# Mutating a nanobody against a bacterial effector-associated domain

Our target is a bacterial effector-associated domain-containing protein.

Here is the target sequence: MASTNDLSQRHQQIQLLFADDNISEAIKRLMDFVRDFSRDNADDLNEVIVISASYNRLNKAERRGTTGFDEIELRRNKLLYQALALMDGVIA

And here is the starting nanobody, numbered sequentially along its chain: EVQLVESGGGLVQAGGSLRLSCAASGSISIILYAGWYRQAPGKQRVVVASIFYSGKAKYSNSVKGRFTISRDNAKNTVYLQMNSLKPEDTAVYYCWLLALSPRFYWGQGTQVTVSS

Computed backbone of the complex, before any changes:
């Protein structure tokens, strides 16, 4: 497979994983995506680490019921946007 | 520019039903994530339901079992079926969505009034 085709397929797969709330798998693949395709991957890898930490806090808050539904969904929206925008930046 | 247009609101008696629709006016990419929030006079905005690309849905406890969010990907339209309506459901209902090219859109709102 050509690396360009691989980049496009992996990009779409990660987008759909986030869209389906399969966020832990999406983050794992996002880490590998940045590692494989980012030209300045130190900053981009740090961003993935921040996204992962935010997901872990969100998931914990949701499971424990300590945060209201509207705040959970607001945080989820921000996480999704951040991850999608990071991938767009890597590809550009 | 793309705008979201909510419809289906109105006046209904307690125990009744309404179906809200949210359609994009203009060209929009695939909807990845969407939802509805509501705001009653003098109250803060609250999210009531969300739906993912796959059709998986999540609900606030206040509407769980009464409201159903759904989507029609061919029409880029999101719906909120509201059953067993109560006066406390009275609010302006707003839809929002996140499209594949990561852009948020949200609408102007549709009034739902539930009389006792």

Every structure and outcome we discuss comes from prediction, and none from measurement.

## Phenylalanine 52 to tyrosine

We begin in the binder's CDR2. Judged against the starting design, mutating phenylalanine 52 to tyrosine confers no real change in predicted binding. Tyrosine keeps the aromatic ring and adds a hydroxyl that can form hydrogen bonds. But the model cannot place the nanobody reliably on the target with either residue, so we have no contacts to compare. We keep Phe52.

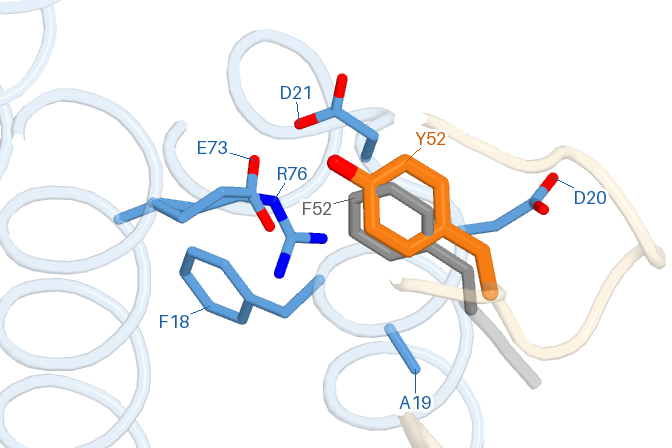
Phenylalanine 52 to tyrosine, with the old side chain in gray, the new one in orange, and target residues including Ala19, Asp21 and Arg76 in blue. Here and below, any dashes link polar atoms that lie close in one sampled model; only those that persist from model to model count as bonds in the text.

## Proline 102 to tyrosine

What mutating proline 102 to tyrosine does to predicted binding, relative to the best design so far, is reduce it. This CDR3 mutation swaps a compact residue that restrains the backbone for a large aromatic one. The bulk may be hard to accommodate, but neither design settles into a trustworthy pose, so that is a guess. Pro102 stays.

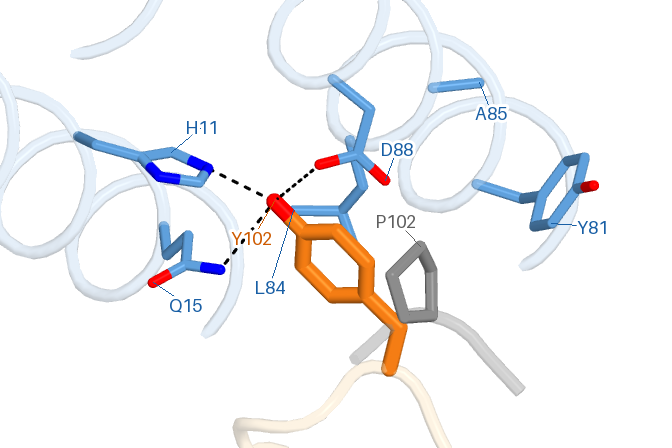
Proline 102 to tyrosine, with target residues including Tyr81, Leu84, Ala85 and Asp88.

## Phenylalanine 52 to arginine

Here is the binder with phenylalanine 52 mutated to arginine, which roughly matches the best design so far in predicted binding. Chemically this is a big step, from a hydrophobic ring to a flexible, positively charged chain. Yet the placement remains uncertain, so the tie tells us little about what this CDR2 position prefers. We leave it alone.

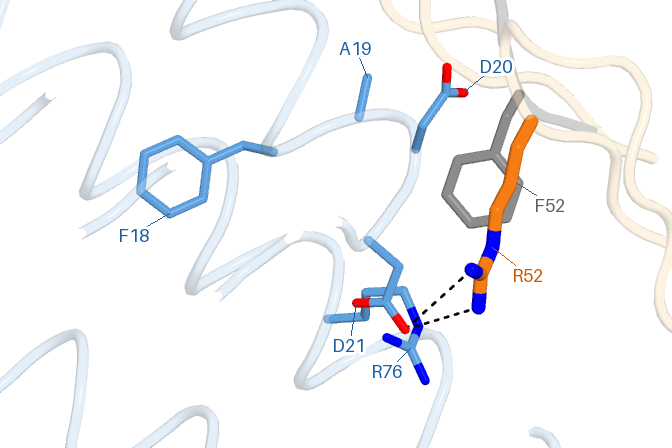
Phenylalanine 52 to arginine, with target residues including Asp20, Asp21 and Arg76.

## Leucine 98 to tyrosine

Against the best design so far, mutating leucine 98 to tyrosine makes essentially no difference to modelled binding. We had no dependable pose with leucine at this CDR3 position, whereas the tyrosine rests against the target's Leu80. An aromatic ring is a reasonable partner for that hydrophobic side chain, but the contact comes with no overall gain, and we retain Leu98.

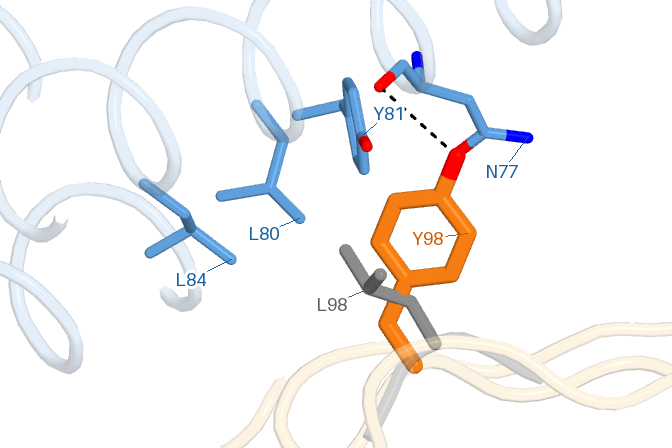
Leucine 98 to tyrosine, with the target's Asn77, Leu80, Tyr81 and Leu84.

## Proline 102 to valine

What mutating proline 102 to valine does to predicted binding, compared with the best design so far, is next to nothing. Valine is close to proline in size, and it avoids the penalty we saw with tyrosine. That suggests size matters more here than the proline ring itself, though we still lack a reliable pose to check the idea. We keep proline.

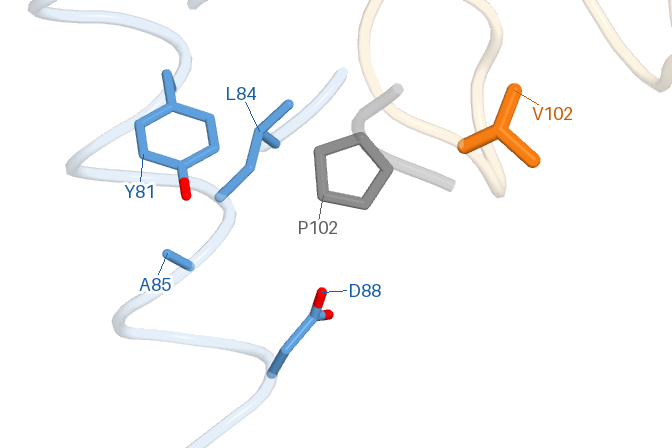
Proline 102 to valine, with the target's Tyr81, Leu84, Ala85 and Asp88.

## Lysine 56 to arginine

Now take the binder with lysine 56 mutated to arginine, which is predicted to bind about as well as the best design so far. Both residues give CDR2 a long, positively charged side chain, so this is a conservative mutation. Neither yields a well-defined complex, and Lys56 remains.

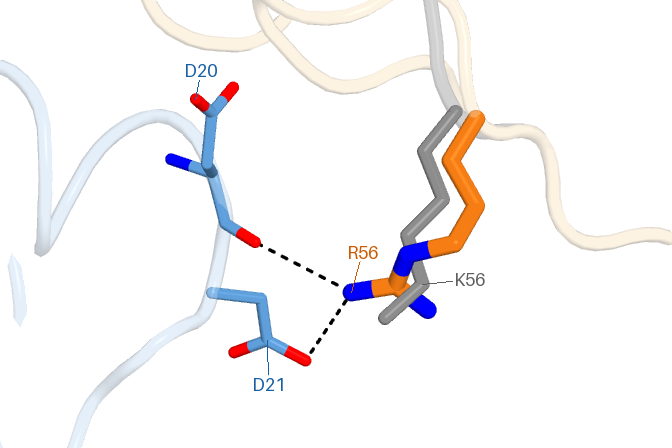
Lysine 56 to arginine, with the target's Asp20 and Asp21.

## Serine 50 to arginine

Judged against the best design so far, mutating serine 50 to arginine leaves computed binding about where it was. We are replacing a small hydroxyl-bearing residue in CDR2 with a much longer, charged one. With the docking unresolved before and after, we cannot say whether it finds a partner. We carry on with the starting sequence.

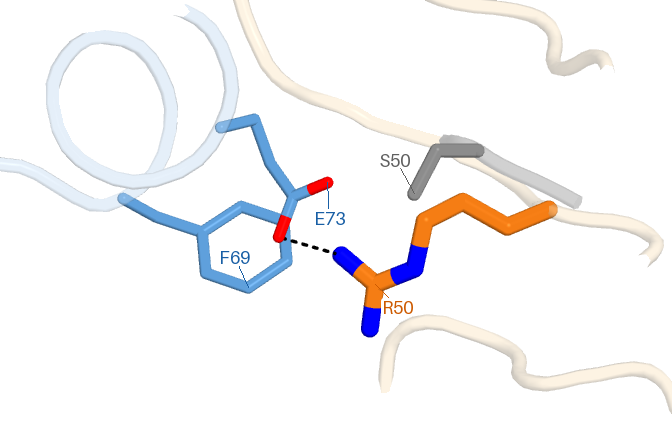
Serine 50 to arginine, with the target's Phe69 and Glu73.

## Tyrosine 53 to arginine

What mutating tyrosine 53 to arginine does to predicted binding, relative to the best design so far, is improve it greatly. Where the tyrosine design had no settled position, we now get a defined complex. Arg53, in CDR2, lies against the target's Ala19, and their backbones form a hydrogen bond.

Notice that a backbone bond does not require arginine, so the contacts only partly explain the gain. The target's next residues are Asp20 and Asp21, and a positive charge may suit that acidic neighborhood. We carry Arg53 forward.

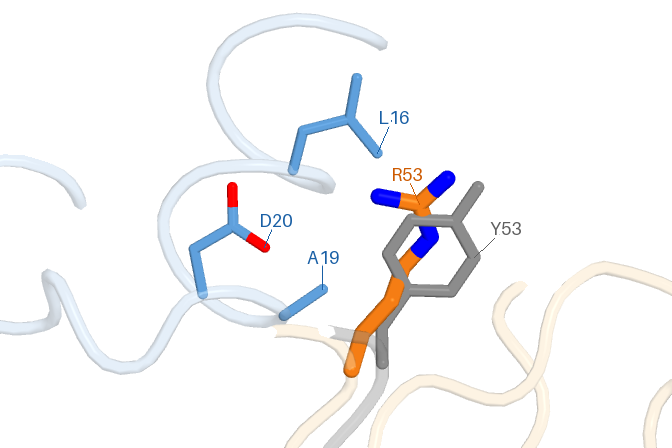
Tyrosine 53 to arginine, with the target's Leu16, Ala19 and Asp20.

## Lysine 58 to glutamine

Here is the binder with lysine 58 mutated to glutamine, which falls far short of the best design so far in predicted binding. In CDR2, Lys58 forms a salt bridge with the target's Glu62 and lies along Phe69 and Arg76. Glutamine would relieve the close approach of positive charges at Arg76, but it also gives up the salt bridge, and the pose becomes unreliable. The likely lesson is that the attraction to Glu62 is worth more than that repulsion costs. We keep the lysine.

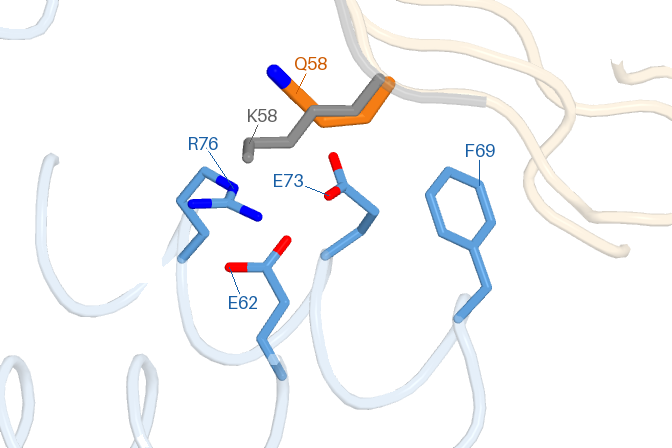
Lysine 58 to glutamine, with target residues including Glu62, Phe69 and Arg76.

## Phenylalanine 104 to leucine

Against the best design so far, mutating phenylalanine 104 to leucine sharply diminishes predicted binding. Phe104, in CDR3, sits against the target's Asn77 and Tyr81, while leucine holds no lasting contact with the target.

The losses spread, too. The binder's Leu32 leaves Leu84, its Phe52 leaves Ile23, and the backbone of its Val47 loses a hydrogen bond to Asp70. Being hydrophobic is apparently not enough here, and the reach and flat face of the ring may help seat the whole nanobody. Phe104 stays.

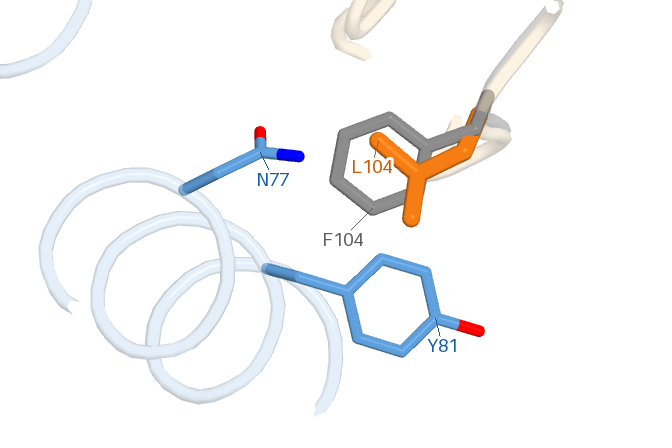
Phenylalanine 104 to leucine, with the target's Asn77 and Tyr81.

## Phenylalanine 104 to aspartate

What mutating phenylalanine 104 to aspartate does to modelled binding, compared with the best design so far, is reduce it severely. This short, charged side chain also fails to stay in touch with Asn77 and Tyr81.

The interface rearranges. The binder's Arg53 meets Leu16, and its Arg103 meets Leu84 and forms a salt bridge with Asp88. Meanwhile its Leu32 loses Phe18 and Leu80, and its Phe52 loses Ile23. So a new salt bridge can appear in a much poorer design. Since leucine and aspartate both lose out, the missing ring is the simplest explanation, and we keep it.

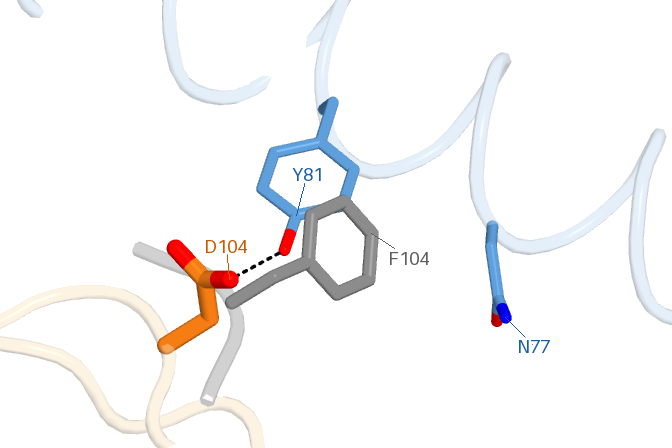
Phenylalanine 104 to aspartate, with the target's Asn77 and Tyr81.

## Lysine 56 to serine

Next is the binder with lysine 56 mutated to serine, which outperforms the best design so far in predicted binding. Lys56 made a salt bridge with the target's Asp21, in a loop. Serine stays against that same aspartate and makes a hydrogen bond instead.

Why would giving up a salt bridge help? Look at the neighbors: the binder's Phe52 now reaches Leu80, and its Ser54 gains a hydrogen bond to Ala19, backbone to backbone. The shorter side chain probably lets CDR2 sit more snugly. We carry Ser56 forward alongside Arg53.

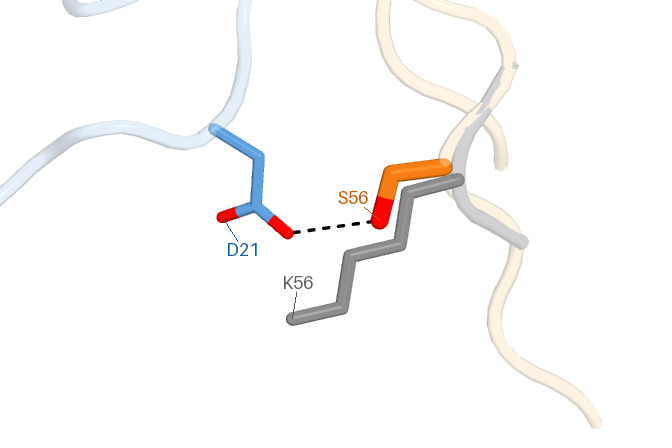
Lysine 56 to serine, with the target's Asp21.

## Phenylalanine 52 to tyrosine, with Arg53 and Ser56 present

Judged against the best design so far, mutating phenylalanine 52 to tyrosine confers much weaker predicted binding. Phe52 is now nestled among the target's Ala19, Asp21, Ile23, Arg76 and Leu80. Add the hydroxyl, and the model no longer finds a convincing pose. Perhaps this partly hydrophobic site has no room for it.

Remember that the same mutation was neutral in the starting design, which presumably had no established fit to disturb. A tie in that setting does not show that a position is tolerant. We retain Phe52.

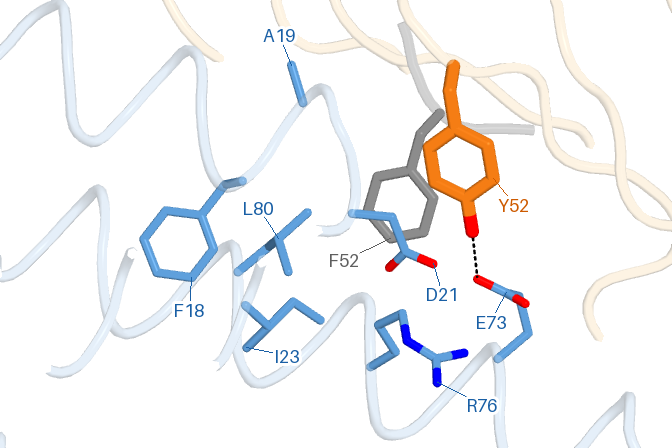
Phenylalanine 52 to tyrosine, with target residues including Ala19, Asp21, Ile23, Arg76 and Leu80.

## Serine 56 to tryptophan

What mutating serine 56 to tryptophan does to computed binding, relative to the best design so far, is lower it drastically. We remove the hydroxyl that bonds to the target's Asp21, insert a large ring system, and lose the defined pose. Given that serine also beat lysine, this position seems to suit something small and polar, although we cannot separate crowding from the lost bond. Ser56 stays.

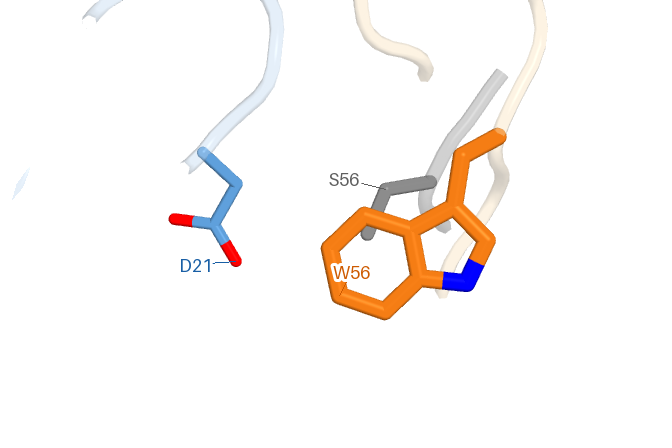
Serine 56 to tryptophan, with the target's Asp21.

## Proline 102 to valine, with Arg53 and Ser56 present

Here is the binder with proline 102 mutated to valine, which is on a par with the best design so far in predicted binding. Proline touches the target's Tyr81, Leu84, Ala85 and Asp88, and valine keeps all but Asp88. Over in CDR2, Arg53 gains a salt bridge with Asp20, while Ser54 loses its backbone bond to Ala19.

This time the tie comes with an interface we can read, and it suggests that either compact, nonpolar residue can cover this patch of helix. With nothing gained overall, we keep Pro102.

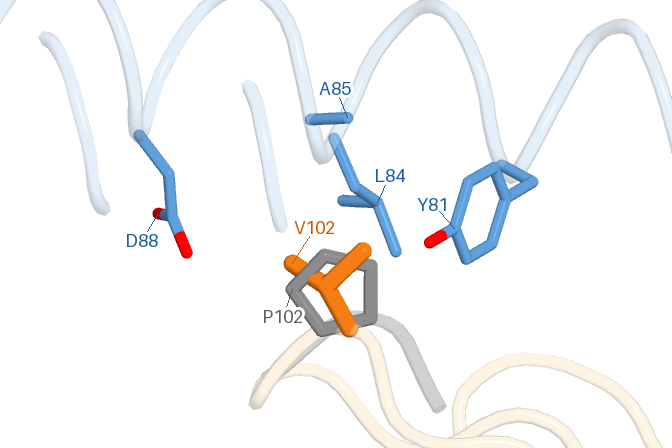
Proline 102 to valine, with the target's Tyr81, Leu84, Ala85 and Asp88.

## Tyrosine 33 to threonine

Against the best design so far, mutating tyrosine 33 to threonine weakens predicted binding by a wide margin. In CDR1, Tyr33 does double duty: it hydrogen bonds to the target's Glu73 and Arg76, and it lies across Arg76, Asn77 and Leu80. Threonine manages only a hydrogen bond to Asn77.

Elsewhere, the binder's Ser54 loses its backbone bond to Ala19, and its Leu98 comes away from Leu84. Threonine has a hydroxyl too, but it seems to lack the reach and surface to stand in for tyrosine. We keep Tyr33.

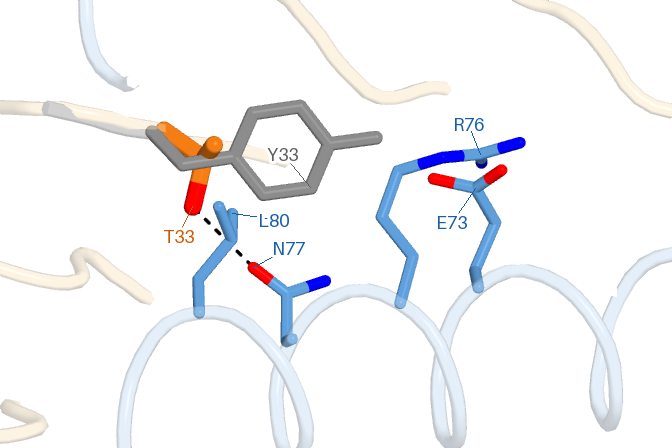
Tyrosine 33 to threonine, with the target's Glu73, Arg76, Asn77 and Leu80.

## Serine 54 to asparagine

What mutating serine 54 to asparagine does to predicted binding, compared with the best design so far, is improve it. Both residues at this CDR2 position lie against the target's Asp20 and hydrogen bond to its backbone. The difference is in the binder's own backbone, which bonded to Ala19 with serine and bonds to the Asp20 side chain with asparagine.

Asn54 and Asp20 thus each offer a side chain to the other's backbone. That reciprocal grip may steady the loop, and we carry Asn54 forward.

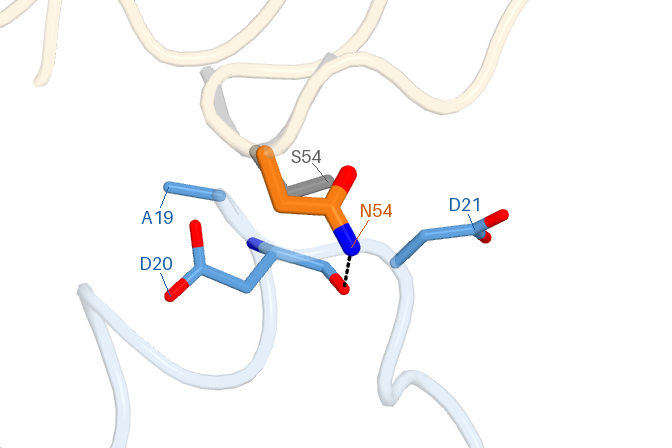
Serine 54 to asparagine, with the target's Ala19, Asp20 and Asp21.

## What this target wants from a binder

Our best design overall combines tyrosine 53 to arginine, serine 54 to asparagine and lysine 56 to serine, all in CDR2. It is predicted to bind far better than the start, with a confidently modelled interface.

Here is its sequence: EVQLVESGGGLVQAGGSLRLSCAASGSISIILYAGWYRQAPGKQRVVVASIFRNGSAKYSNSVKGRFTISRDNAKNTVYLQMNSLKPEDTAVYYCWLLALSPRFYWGQGTQVTVSS

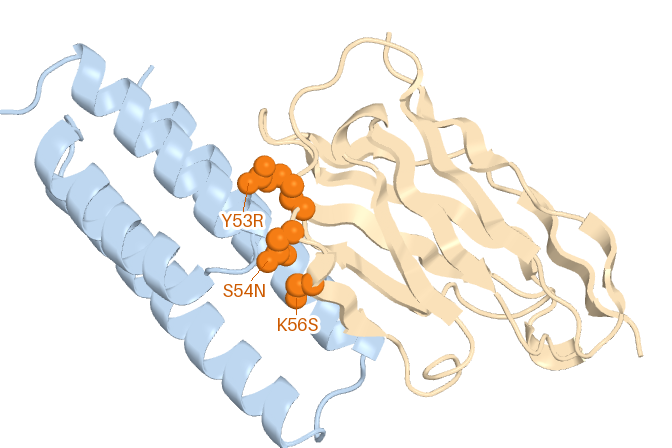
The whole final complex, with the target in pale blue, the binder in pale orange and the mutated side chains as orange spheres.

Along the target's stretch from Ala19 to Asp21, the predictions favor a close, polar fit. They favor arginine at binder position 53, which in the final design forms a salt bridge with Asp20, asparagine at 54 for hydrogen bonding, and a small serine at 56 facing Asp21. Nearby, they favor lysine at 58, paired with Glu62.

Against the target's helices, the predictions favor aromatic residues: tyrosine at 33 reaching Glu73 and Arg76, phenylalanine at 52 beside Ile23 and Leu80, and phenylalanine at 104 against Asn77 and Tyr81. Position 102 accepts a compact proline or valine. The binder's Leu32, Leu98 and Leu100 gather around the target's Leu84, Trp96 meets Asn77, and Ser50 bonds to Glu73, while framework residues Val46, Val47 and Ser60 cover Phe69 and Asp70. Those supporting contacts are modelled, but their importance is largely untested.

Finally, the predictions argue against bulk at 56 or 102, a hydroxyl on the ring at 52, losing the charge at 58, and giving up the aromatic ring at 33 or 104.